Target, a lysozyme inhibitor LprI family protein from Xanthomonadaceae: MEANNRDAAVLRPDYQACIAASGGVTPVMQDCIEAEAEFQAGRLASVYAKLLALLSAGNRAALESEQSAWMREKDAACAWNADEEGQGQRLEGNECALQMTASRADTLEKRLQSP

Starting design, an antibody Fv of a heavy chain (HC) and a light chain (LC), each numbered sequentially from its first residue: VH: EVQLQQSGPELVQPGASVKISCKTSGYTFTILLFHWVKQSHGKSLEWIGGIFLLQGATSYKQSFKDKATLTVDKSSSTAYMELNSLTSEDSAVYYCATIDLDYWGQGTLVTVSA VL: DILLTQSPAILSVSPGERVSFSCRASQSIDNMLHWFQQRINGSPRLLIEYASTSASGIPSRFSGSGSGTDFTLTINSVESEDIADYYCQQNQDAPSTFGSGTKLEIK

Predicted starting complex, target first:
């Protein structure tokens, strides 16, 4: 997904402030990413649940299949190999997952607003 | 293999500005954090700040907040550092590096002549 | 800011000798201490991360130890290619900081 997507998802100002205060300290930057990822995952879960509640049985099954495929795509695109790469690659993989989660939530929110 | 290629040396007058580039290649992720580091007269290393390539999020050491401006051009995978209002104290080699500090550019010598 | 004090400033040894570099932190940084080598006219090169873990491609003669405030880099048997400056760096508290360095000379 990230290979062809040039735009970053919009994240909360709290994320930017957290990164700004990190002072180049990797564990602090990891915490910033984790906090925003928790927020965006909750946002995604909420909009996903709302869409499922509105859909017919067939359309719910289709959405469930889409979500499973999206999760596999995210895991593959953001993979990090601990045996061959350092902690910076872990941070970059987590940021990749955060971006994809926020983008997915944006996409599903648009679908909720335009049934 | 990751490579960081920096722009060439700069000889400038006091009060001028310079903009140093750091182009990355060979990286498999599109999300990359760059650190910038100052090394005065072959001795001390000092962290200046960092920037995420994709988002442009930045963090600065307090002493460099009014001296350095970090930007990125994600279409060319290039990070930039602009140093303003140069004085002789800014004469140094400046490095870019990846988040783990495991890949470093070759360094850019900035000399501010009196 | 966390101050990292490296001692001595200069180490002068013969090839094959064992040598140790000291780095002391002004407050506990747990194991968040990294070691770098910088040869003349070269960029810094990561040697040891998290006090004791060798970076990729680093010769086995390099090792690190310590935690808290006292850290040591050791070269088990010095080779002529090890002539360089050595720096420690902490990544526990903002801003990330480096030590003043130790120069290794070969007699």
């Amino acid at each position: 997904m990230e290979a062809n997507n040039r735009d970053a998802a919009v994240l909360r100002p709290d994320y930017q402030a957290c990164i700004a205060a990190s002072g180049g300290v990797t564990p602090v930057m990891q915490d910033c990413i984790e906090a925003e990822a928790e927020f965006q995952a909750g946002r995604l879960a909420s909009v996903y649940a709302k869409l499922l509640a509105l859909l017919s049985a067939g359309n719910r099954a289709a959405l469930e299949s889409e979500q499973s495929a999206w999760m596999r795509e995210k895991d593959a695109a953001c993979a990090w190999n601990a045996d061959e790469e350092g902690q910076g690659q872990r941070l970059e993989g987590n940021e990749c997952a955060l971006q994809m989660t926020a983008s997915r939530a944006d996409t599903l929110e648009k679908r909720l607003q335009s049934p | 293999e990751v490579q960081l290629q920096q722009s060439g040396p700069e000889l400038v007058q006091p009060g001028a500005s310079v903009k140093i580039s750091c182009k990355t290649s060979g990286y498999t992720f599109t999300i990359l954090l760059f650190h910038w580091v100052k090394q005065s007269h072959g001795k001390s290393l000092e962290w200046i700040g960092g920037i995420f390539l994709l988002q442009g999020a930045t963090s600065y050491k307090q002493s460099f907040k009014d001296k350095a401006t970090l930007t990125v051009d994600k279409s060319s995978s290039t990070a930039y550092m602009e140093l303003n209002s140069l004085t002789s104290e800014d004469s140094a080699v400046y490095y870019c590096a990846t988040i783990d500090l495991d890949y470093w550019g070759q360094g850019t010598l900035v000399t501010v002549s009196a | 800011d966390i101050l990292l004090t490296q001692s001595p400033a200069i180490l002068s040894v013969s090839p094959g000798e064992r040598v140790s570099f000291s780095c002391r932190a002004s407050q506990s940084i747990d194991n968040m201490l990294h070691w770098f080598q910088q040869r003349i006219n070269g960029s810094p090169r990561l040697l040891i991360e998290y006090a004791s873990t060798s970076a990729s491609g680093i010769p086995s003669r390099f090792s690190g130890s310590g935690s808290g405030t006292d850290f040591t880099l050791t070269i088990n048997s010095v080779e002529s290619e090890d002539i360089a400056d050595y720096y420690c760096q902490q990544n526990q508290d903002a801003p990330s900081t480096f030590g003043s360095g130790t120069k290794l000379e070969i007699k």

Every structure here is a computed model, and every verdict on binding is read from those models and their interface scores; nothing is measured.

## HC T58F

What's the binding outcome of HC T58F, a bulky aromatic ring in place of a small polar residue in CDR-H2? A predicted reduction, so the working design stays as it is. T58 only grazes the target's I19 and A20, and F58 does no more than graze A20. Around it, HC L33 loses its packing on the target's M29, HC L54 trades Q99 for E95, and HC S59 loses a hydrogen bond to the backbone of I19. The likely reason is size: the large ring finds no surface of its own, while its neighbors lose theirs.

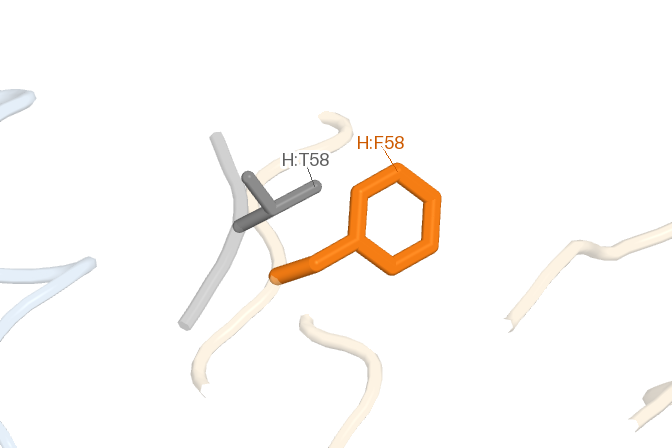
HC T58F, with the old side chain in gray and the new one in orange; no target residue, which would be blue, is close enough to be drawn. Dashes in these pictures mark polar contacts in a single prediction; the description keeps to bonds found in a majority of the models.

## LC Y50K/N91Y

Would LC Y50K/N91Y, one edit in CDR-L2 and one in CDR-L3, compromise the hold of the binder on the target? Yes, the model expects a weaker hold, and the working design is unchanged. K50 still packs on the target's Q87, just as Y50 does. At position 91 more changes: N91 packs on V25 and hydrogen-bonds to T26, whereas Y91 packs on P27 instead. Perhaps the lost polar contact with T26 matters, but the two edits arrive together, so neither can be blamed alone.

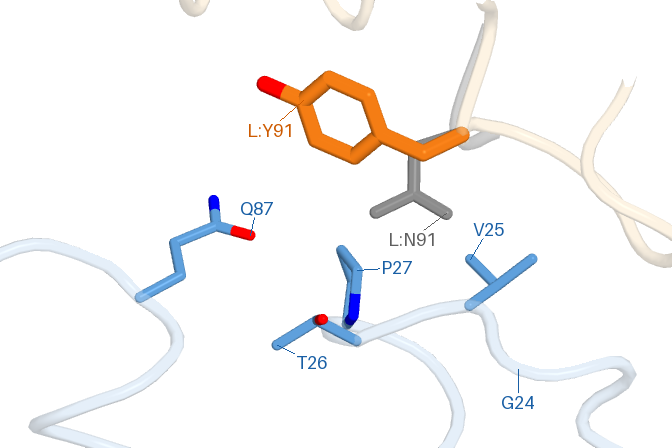
LC N91Y beside the target's G24, V25, T26, P27 and Q87.

## HC A57F

Quick question: does HC A57F, again a ring placed in CDR-H2, make the binder bind the target better? Yes, predicted binding goes up, and F57 joins the working design. A57 is a small side chain resting on the target's I19. F57 reaches Y15 and Q16 instead, while HC Q55 gives up its packing on Q99. It is the only edit in this mutant, so the gain belongs to it. A fair inference is that a broad aromatic side chain suits the surface around Y15 better than a single methyl group does.

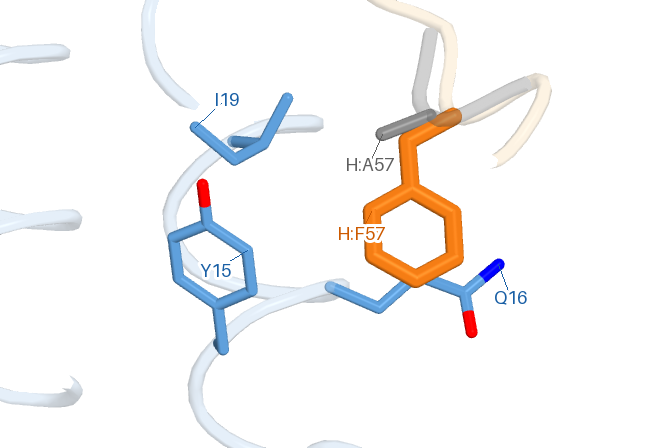
HC A57F beside the target's Y15, Q16 and I19.

## LC A94S/P95N

Is LC A94S/P95N, two neighboring edits in CDR-L3, an upgrade? No, it's a large predicted downgrade, and the working design keeps A94 and P95. In that design A94 packs on the target's G23, and P95 just grazes the same residue. In the mutant, the model can't place either new side chain with confidence. Proline is a rigid residue, so losing it may leave the loop less settled, but this pair doesn't separate that from the change at 94.

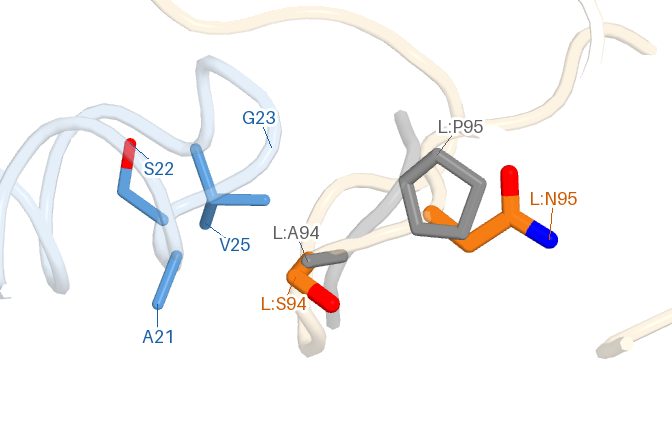
LC A94S and P95N beside the target's A21, S22, G23 and V25.

## LC N91Q/P95Q

Is the predicted effect of LC N91Q/P95Q on affinity positive, negative, or null? Negative, and by a wide margin; the working design stands. N91 packs on the target's V25 and makes hydrogen bonds to T26, both to its backbone and to its side chain. P95 grazes G23. Once both are glutamine, neither has a position the model trusts. P95 is again among the residues replaced, which fits the idea that this loop relies on its proline, though N91Q could share the blame.

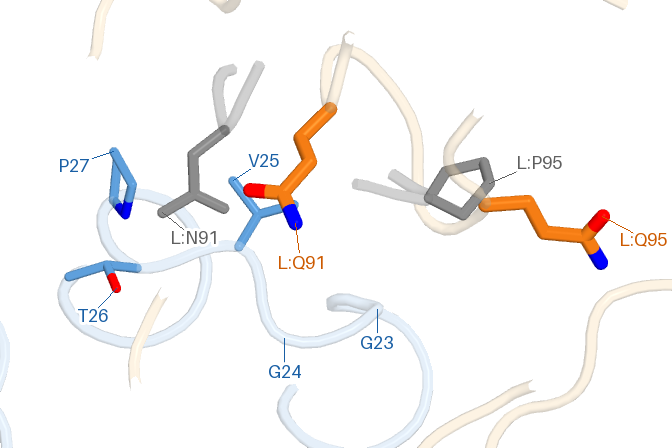
LC N91Q and P95Q beside the target's G23, G24, V25, T26 and P27.

## HC F29N/L33A

So if I introduce HC F29N/L33A, both in CDR-H1, does binding go down? Yes, the prediction drops, and the working design carries on without them. Position 29 has no steady contact with the target before or after. Position 33 does: L33 packs on the target's M29, and A33 touches nothing steadily. The likelier cause is therefore the shorter side chain at 33, which leaves greasy M29 without a partner. Still, no mutant here tests L33A by itself.

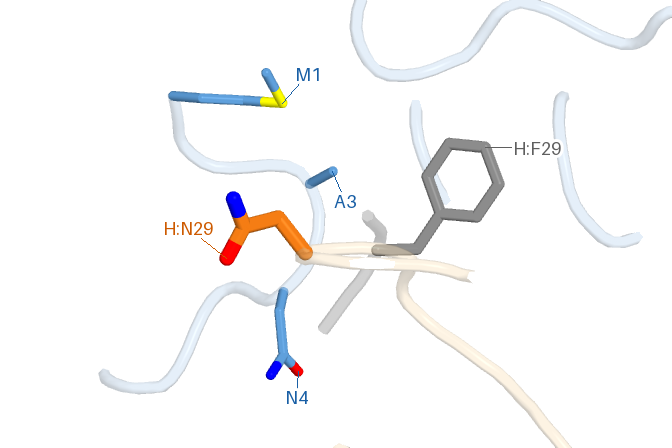
HC F29N, with the old binder laid onto the new pose, near the target's M1, A3 and N4.

## HC L32I/D102E

What's the binding outcome of HC L32I/D102E, one edit in CDR-H1 and one in CDR-H3? A reduction, the model says, and neither edit is kept. L32 packs on the target's E92; I32 meets E92 through a backbone hydrogen bond instead. D102 grazes Q89, and E102 grazes G86. Elsewhere the changes cut both ways. HC L33 gains a backbone hydrogen bond to E92, and HC D100 gains one to T26, while HC I99 swaps M29 and L91 for Q89 and HC H35 loses G24. These contacts don't clearly explain the result.

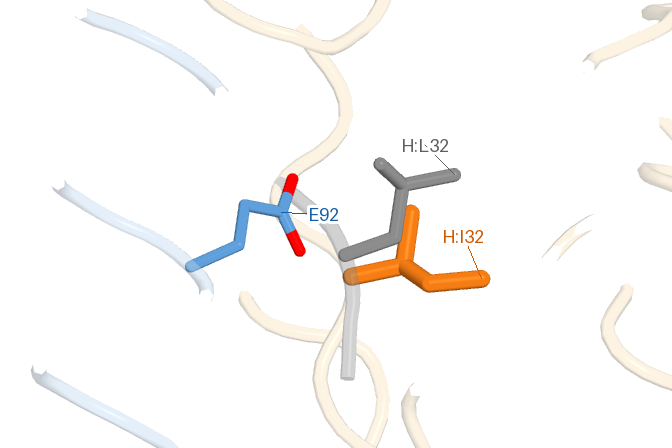
HC L32I beside the target's E92.

## HC D100V

Would HC D100V, in CDR-H3, likely compromise the hold of the binder on the target? Yes, the predicted hold weakens, and D100 stays in the working design. Its side chain hydrogen-bonds to the backbone of the target's G88. V100 packs on T26 and G88, but a valine side chain can't make a hydrogen bond. Nearby, HC I31 gains packing on E95 while HC I99 loses M29. The simplest inference is that this spot rewards a polar side chain more than a greasy one.

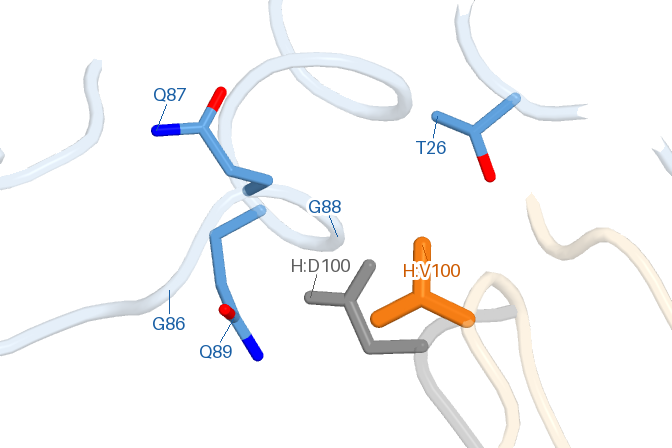
HC D100V beside the target's T26, G86, Q87, G88 and Q89.

## HC L32D/I99R

Quick question: does HC L32D/I99R make the binder bind the target better? No, it's predicted to bind far worse, so L32 and I99 remain. L32 packs on the target's E92, and D32 puts a second negative charge close to that glutamate. I99 packs on M29, G88 and L91; R99 keeps only L91 and adds packing and a salt bridge with E92. HC D100 also loses its bond to the backbone of G88. Repulsion between D32 and E92 probably hurts, and the new salt bridge doesn't make up the difference, but the mutant can't apportion the loss.

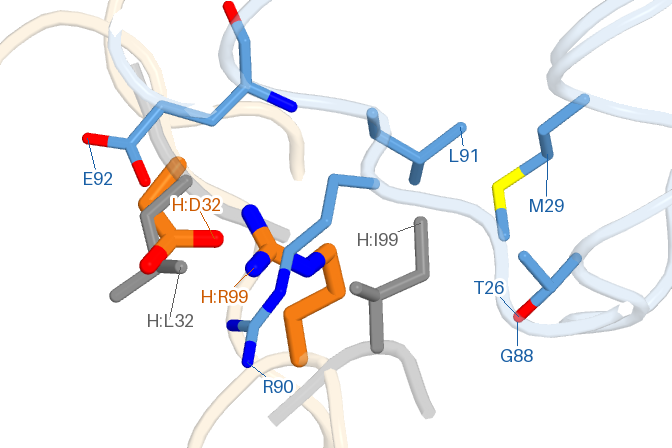
HC L32D and I99R beside the target's T26, M29, G88, R90, L91 and E92.

## HC I31Q

Is HC I31Q, in CDR-H1, an upgrade? No, more of a sidegrade by prediction, and the working design keeps I31. The isoleucine only grazes the target's E92, and the glutamine has no steady contact at all. With so little touching the target to begin with, there is probably little to lose.

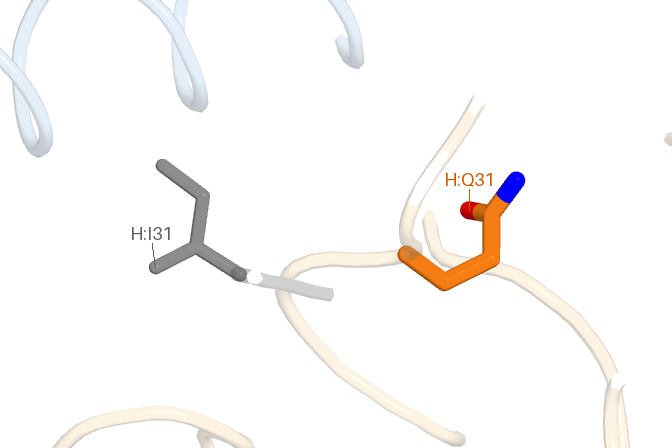
HC I31Q, with the old binder laid onto the new pose; no target residue is close enough to be drawn.

## HC I99A/D102E

Is the predicted effect of HC I99A/D102E, both in CDR-H3, on affinity positive, negative, or null? Positive, and strongly so; both edits enter the working design. I99 packs on the target's M29, G88 and L91, while the smaller A99 packs on G88 and E92. D102 grazes Q89, and E102 hydrogen-bonds to it. HC L33 now packs on L91 and makes a backbone hydrogen bond to E92, and HC L32 reaches C96. There are costs: HC Q55 loses a hydrogen bond to E95, and HC D100 loses its bond to the backbone of G88. Perhaps the small alanine leaves room for L33 to reach L91. D102E also appears in the weaker mutant with L32I, so it doesn't guarantee a gain, and credit here stays with the pair.

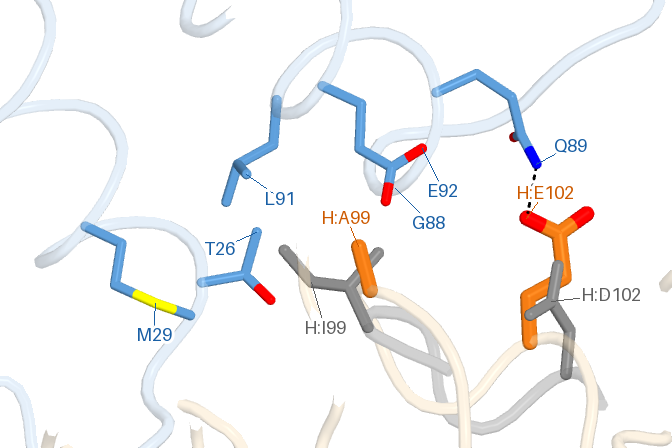
HC I99A and D102E beside the target's T26, M29, G88, Q89, L91 and E92.

## HC Q55S/LC S96T

So if I introduce HC Q55S in CDR-H2 and LC S96T in CDR-L3, does binding go down? No, the prediction goes up, and the working design takes both. On paper, the heavy-chain edit looks costly. Q55 packs on the target's L11 and Q99 and hydrogen-bonds to Q99 and to the backbone of A9, while S55 merely grazes L11 and Q99. On the light chain, T96 keeps the backbone-to-backbone hydrogen bond with G23 and adds packing on G24, as its slightly larger side chain might allow. HC F52 also gains I33. The two edits are never tested apart.

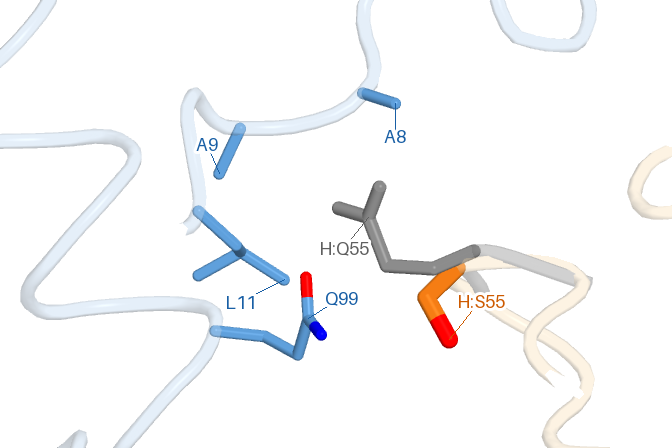
HC Q55S beside the target's A8, A9, L11 and Q99.

## HC S59G/Y103H

What's the binding outcome of HC S59G/Y103H, in CDR-H2 and CDR-H3? A predicted reduction, so S59 and Y103 stay. S59 packs on the target's A20, and its side chain hydrogen-bonds to the backbone of I19, A20 and G23. G59 only grazes I19 and A20. Y103 grazes Q89, while H103 has no steady contact, and HC D100 loses its packing on Q87. The larger loss is at 59, plausibly because glycine has no side chain with which to make those bonds.

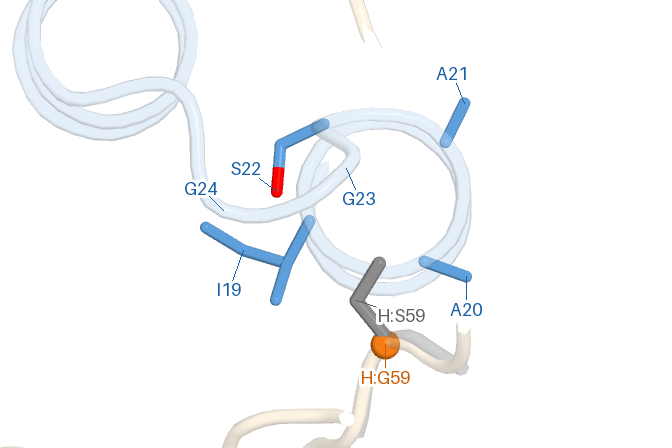
HC S59G beside the target's I19, A20, A21, S22, G23 and G24.

## LC N91A/Q92Y

Would LC N91A/Q92Y, side by side in CDR-L3, compromise the hold of the binder on the target? Unlikely; the predicted hold stays about the same, and the working design doesn't change. That may surprise you, since N91 packs on the target's V25 and hydrogen-bonds to T26's backbone and side chain, and A91 only grazes V25 and P27. Position 92 grazes V25 either way. LC Y50 gains packing on P27, which may offset some of the loss, but the contacts don't fully explain the even result.

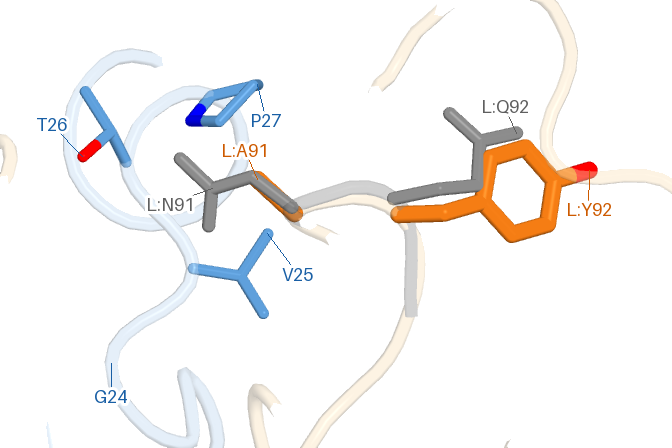
LC N91A and Q92Y beside the target's G24, V25, T26 and P27.

## HC S59G/E102V

Quick question: does HC S59G/E102V make the binder bind the target better? No, it's predicted to bind far worse, and the working design holds on to S59 and E102. The glycine again gives up the hydrogen bonds to the backbone of the target's I19, A20 and G23. E102 hydrogen-bonds to Q89 and to the backbone of G88, and V102 has no steady contact. HC D100 picks up packing on G88, but HC L33 loses L91, and HC F52 loses M29 and I33. Two polar side chains disappear at once, which probably accounts for much of the drop, though not in known shares.

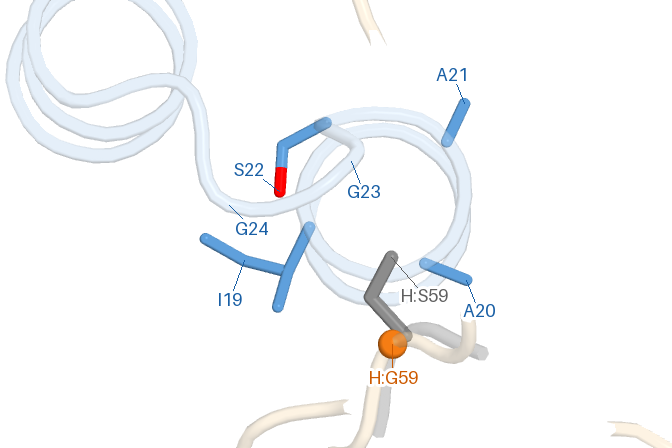
HC S59G, here made together with E102V, beside the target's I19, A20, A21, S22, G23 and G24.

## LC Y50H

Is LC Y50H, in CDR-L2, an upgrade? No, the prediction calls it a sidegrade, and Y50 stays. The tyrosine packs on the target's Q87, and the smaller histidine just grazes it. This is a single edit, so the reading is direct: the predicted hold seems to depend little on that contact.

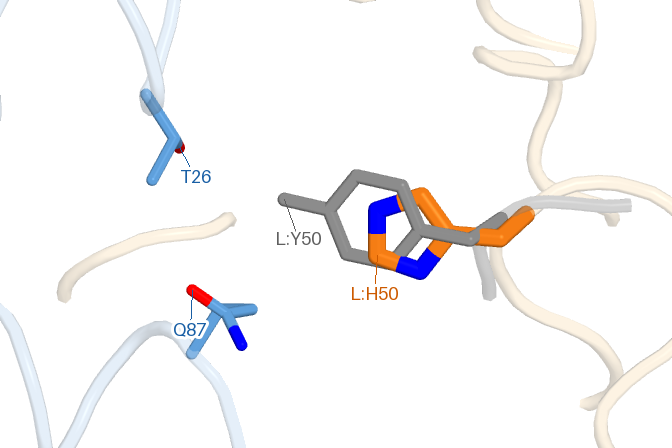
LC Y50H beside the target's T26 and Q87.

## HC A99E/LC S56P

Is the predicted effect of HC A99E/LC S56P, in CDR-H3 and CDR-L2, on affinity positive, negative, or null? Negative, so the working design keeps A99 and S56. A99 packs on the target's G88 and E92. E99 packs on T26 and L91 and hydrogen-bonds to T26. P56 packs on G86, where S56 only grazes E84. Meanwhile, HC D100 loses its own hydrogen bond to T26 and its packing there, and HC L33 loses L91. The larger E99 seems to replace its neighbors' contacts more than it adds to them, though S56P may also play a part.

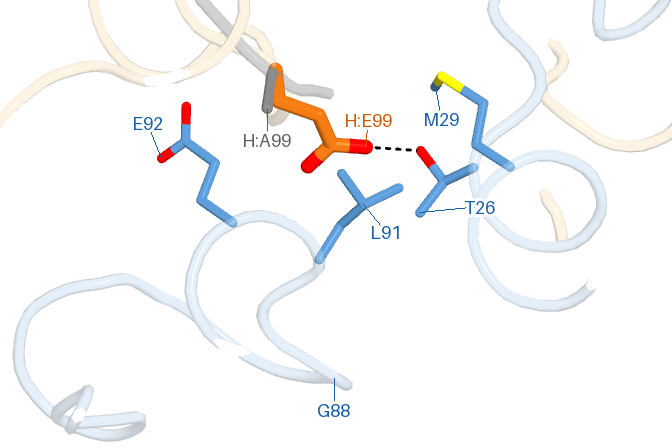
HC A99E beside the target's T26, M29, G88, L91 and E92.

## HC L32R/LC E49D

So if I introduce HC L32R in CDR-H1 and LC E49D in the framework, does binding go down? No, the prediction holds steady, and the working design remains as it was. R32 keeps L32's backbone hydrogen bond to the target's E92 and its packing on E92 and C96, then adds a salt bridge with E95. E49 grazes G86 and Q87, and D49 grazes only Q87. HC A99 shifts from E92 to L91. The contacts don't show why an added salt bridge brings no predicted gain.

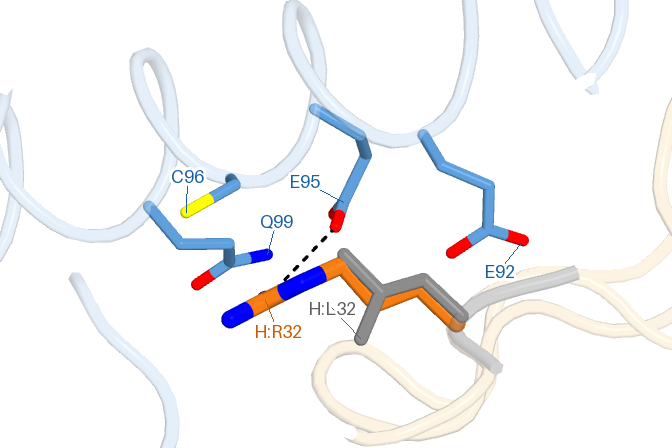
HC L32R beside the target's E92, E95, C96 and Q99.

## The overall best design

The best design overall carries HC Q55S, A57F, I99A and D102E together with LC S96T, and it is predicted to bind far better than the start: VH: EVQLQQSGPELVQPGASVKISCKTSGYTFTILLFHWVKQSHGKSLEWIGGIFLLSGFTSYKQSFKDKATLTVDKSSSTAYMELNSLTSEDSAVYYCATADLEYWGQGTLVTVSA VL: DILLTQSPAILSVSPGERVSFSCRASQSIDNMLHWFQQRINGSPRLLIEYASTSASGIPSRFSGSGSGTDFTLTINSVESEDIADYYCQQNQDAPTTFGSGTKLEIK

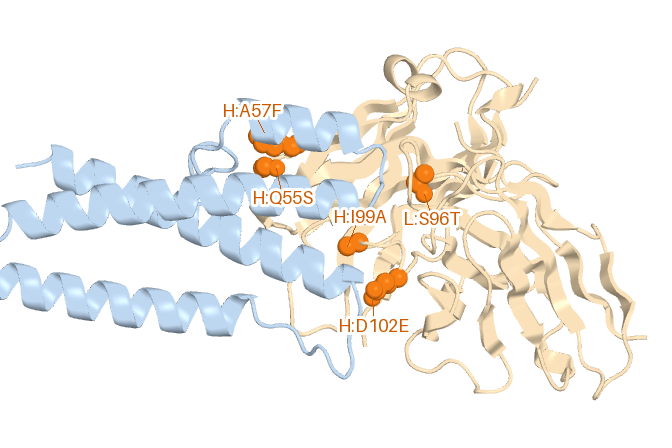
The whole final complex, with the target in pale blue, the binder in pale orange, and the side chains that differ from the start as orange spheres.

## What this target wants from a binder

The predictions favor a heavy chain that does most of the work. In CDR-H2, they favor an aromatic side chain at 57, against the target's Y15 and Q16, but not at neighboring 58. They also favor a small polar serine at 59 for the backbone of I19, A20 and G23; both mutants with glycine there fall, each alongside a second edit.

In CDR-H1, a greasy leucine at 33 suits M29 and L91, though the evidence against alanine comes from a pair. Position 32 seems to tolerate leucine or arginine, but a negative charge there sits badly beside E92.

In CDR-H3, aspartate at 100 beats valine in a clean test. A small residue at 99 paired with glutamate at 102 looks best; larger charged residues at 99 appear only in mutants that lose ground, always with a partner edit.

On the light chain, the predictions favor leaving A94 and P95 alone, since both mutants that replace P95 fall sharply. Threonine at 96 is a reasonable choice, tested only alongside HC Q55S. LC Y50 and HC I31 look forgiving. LC N91 can become alanine, at least beside Q92Y, without a predicted loss.

The broader lesson is to match greasy side chains to M29 and L91, offer polar ones to the exposed backbone, and keep negative charge away from E92. A new contact is not a gain in itself: what matters is whether its neighbors keep theirs.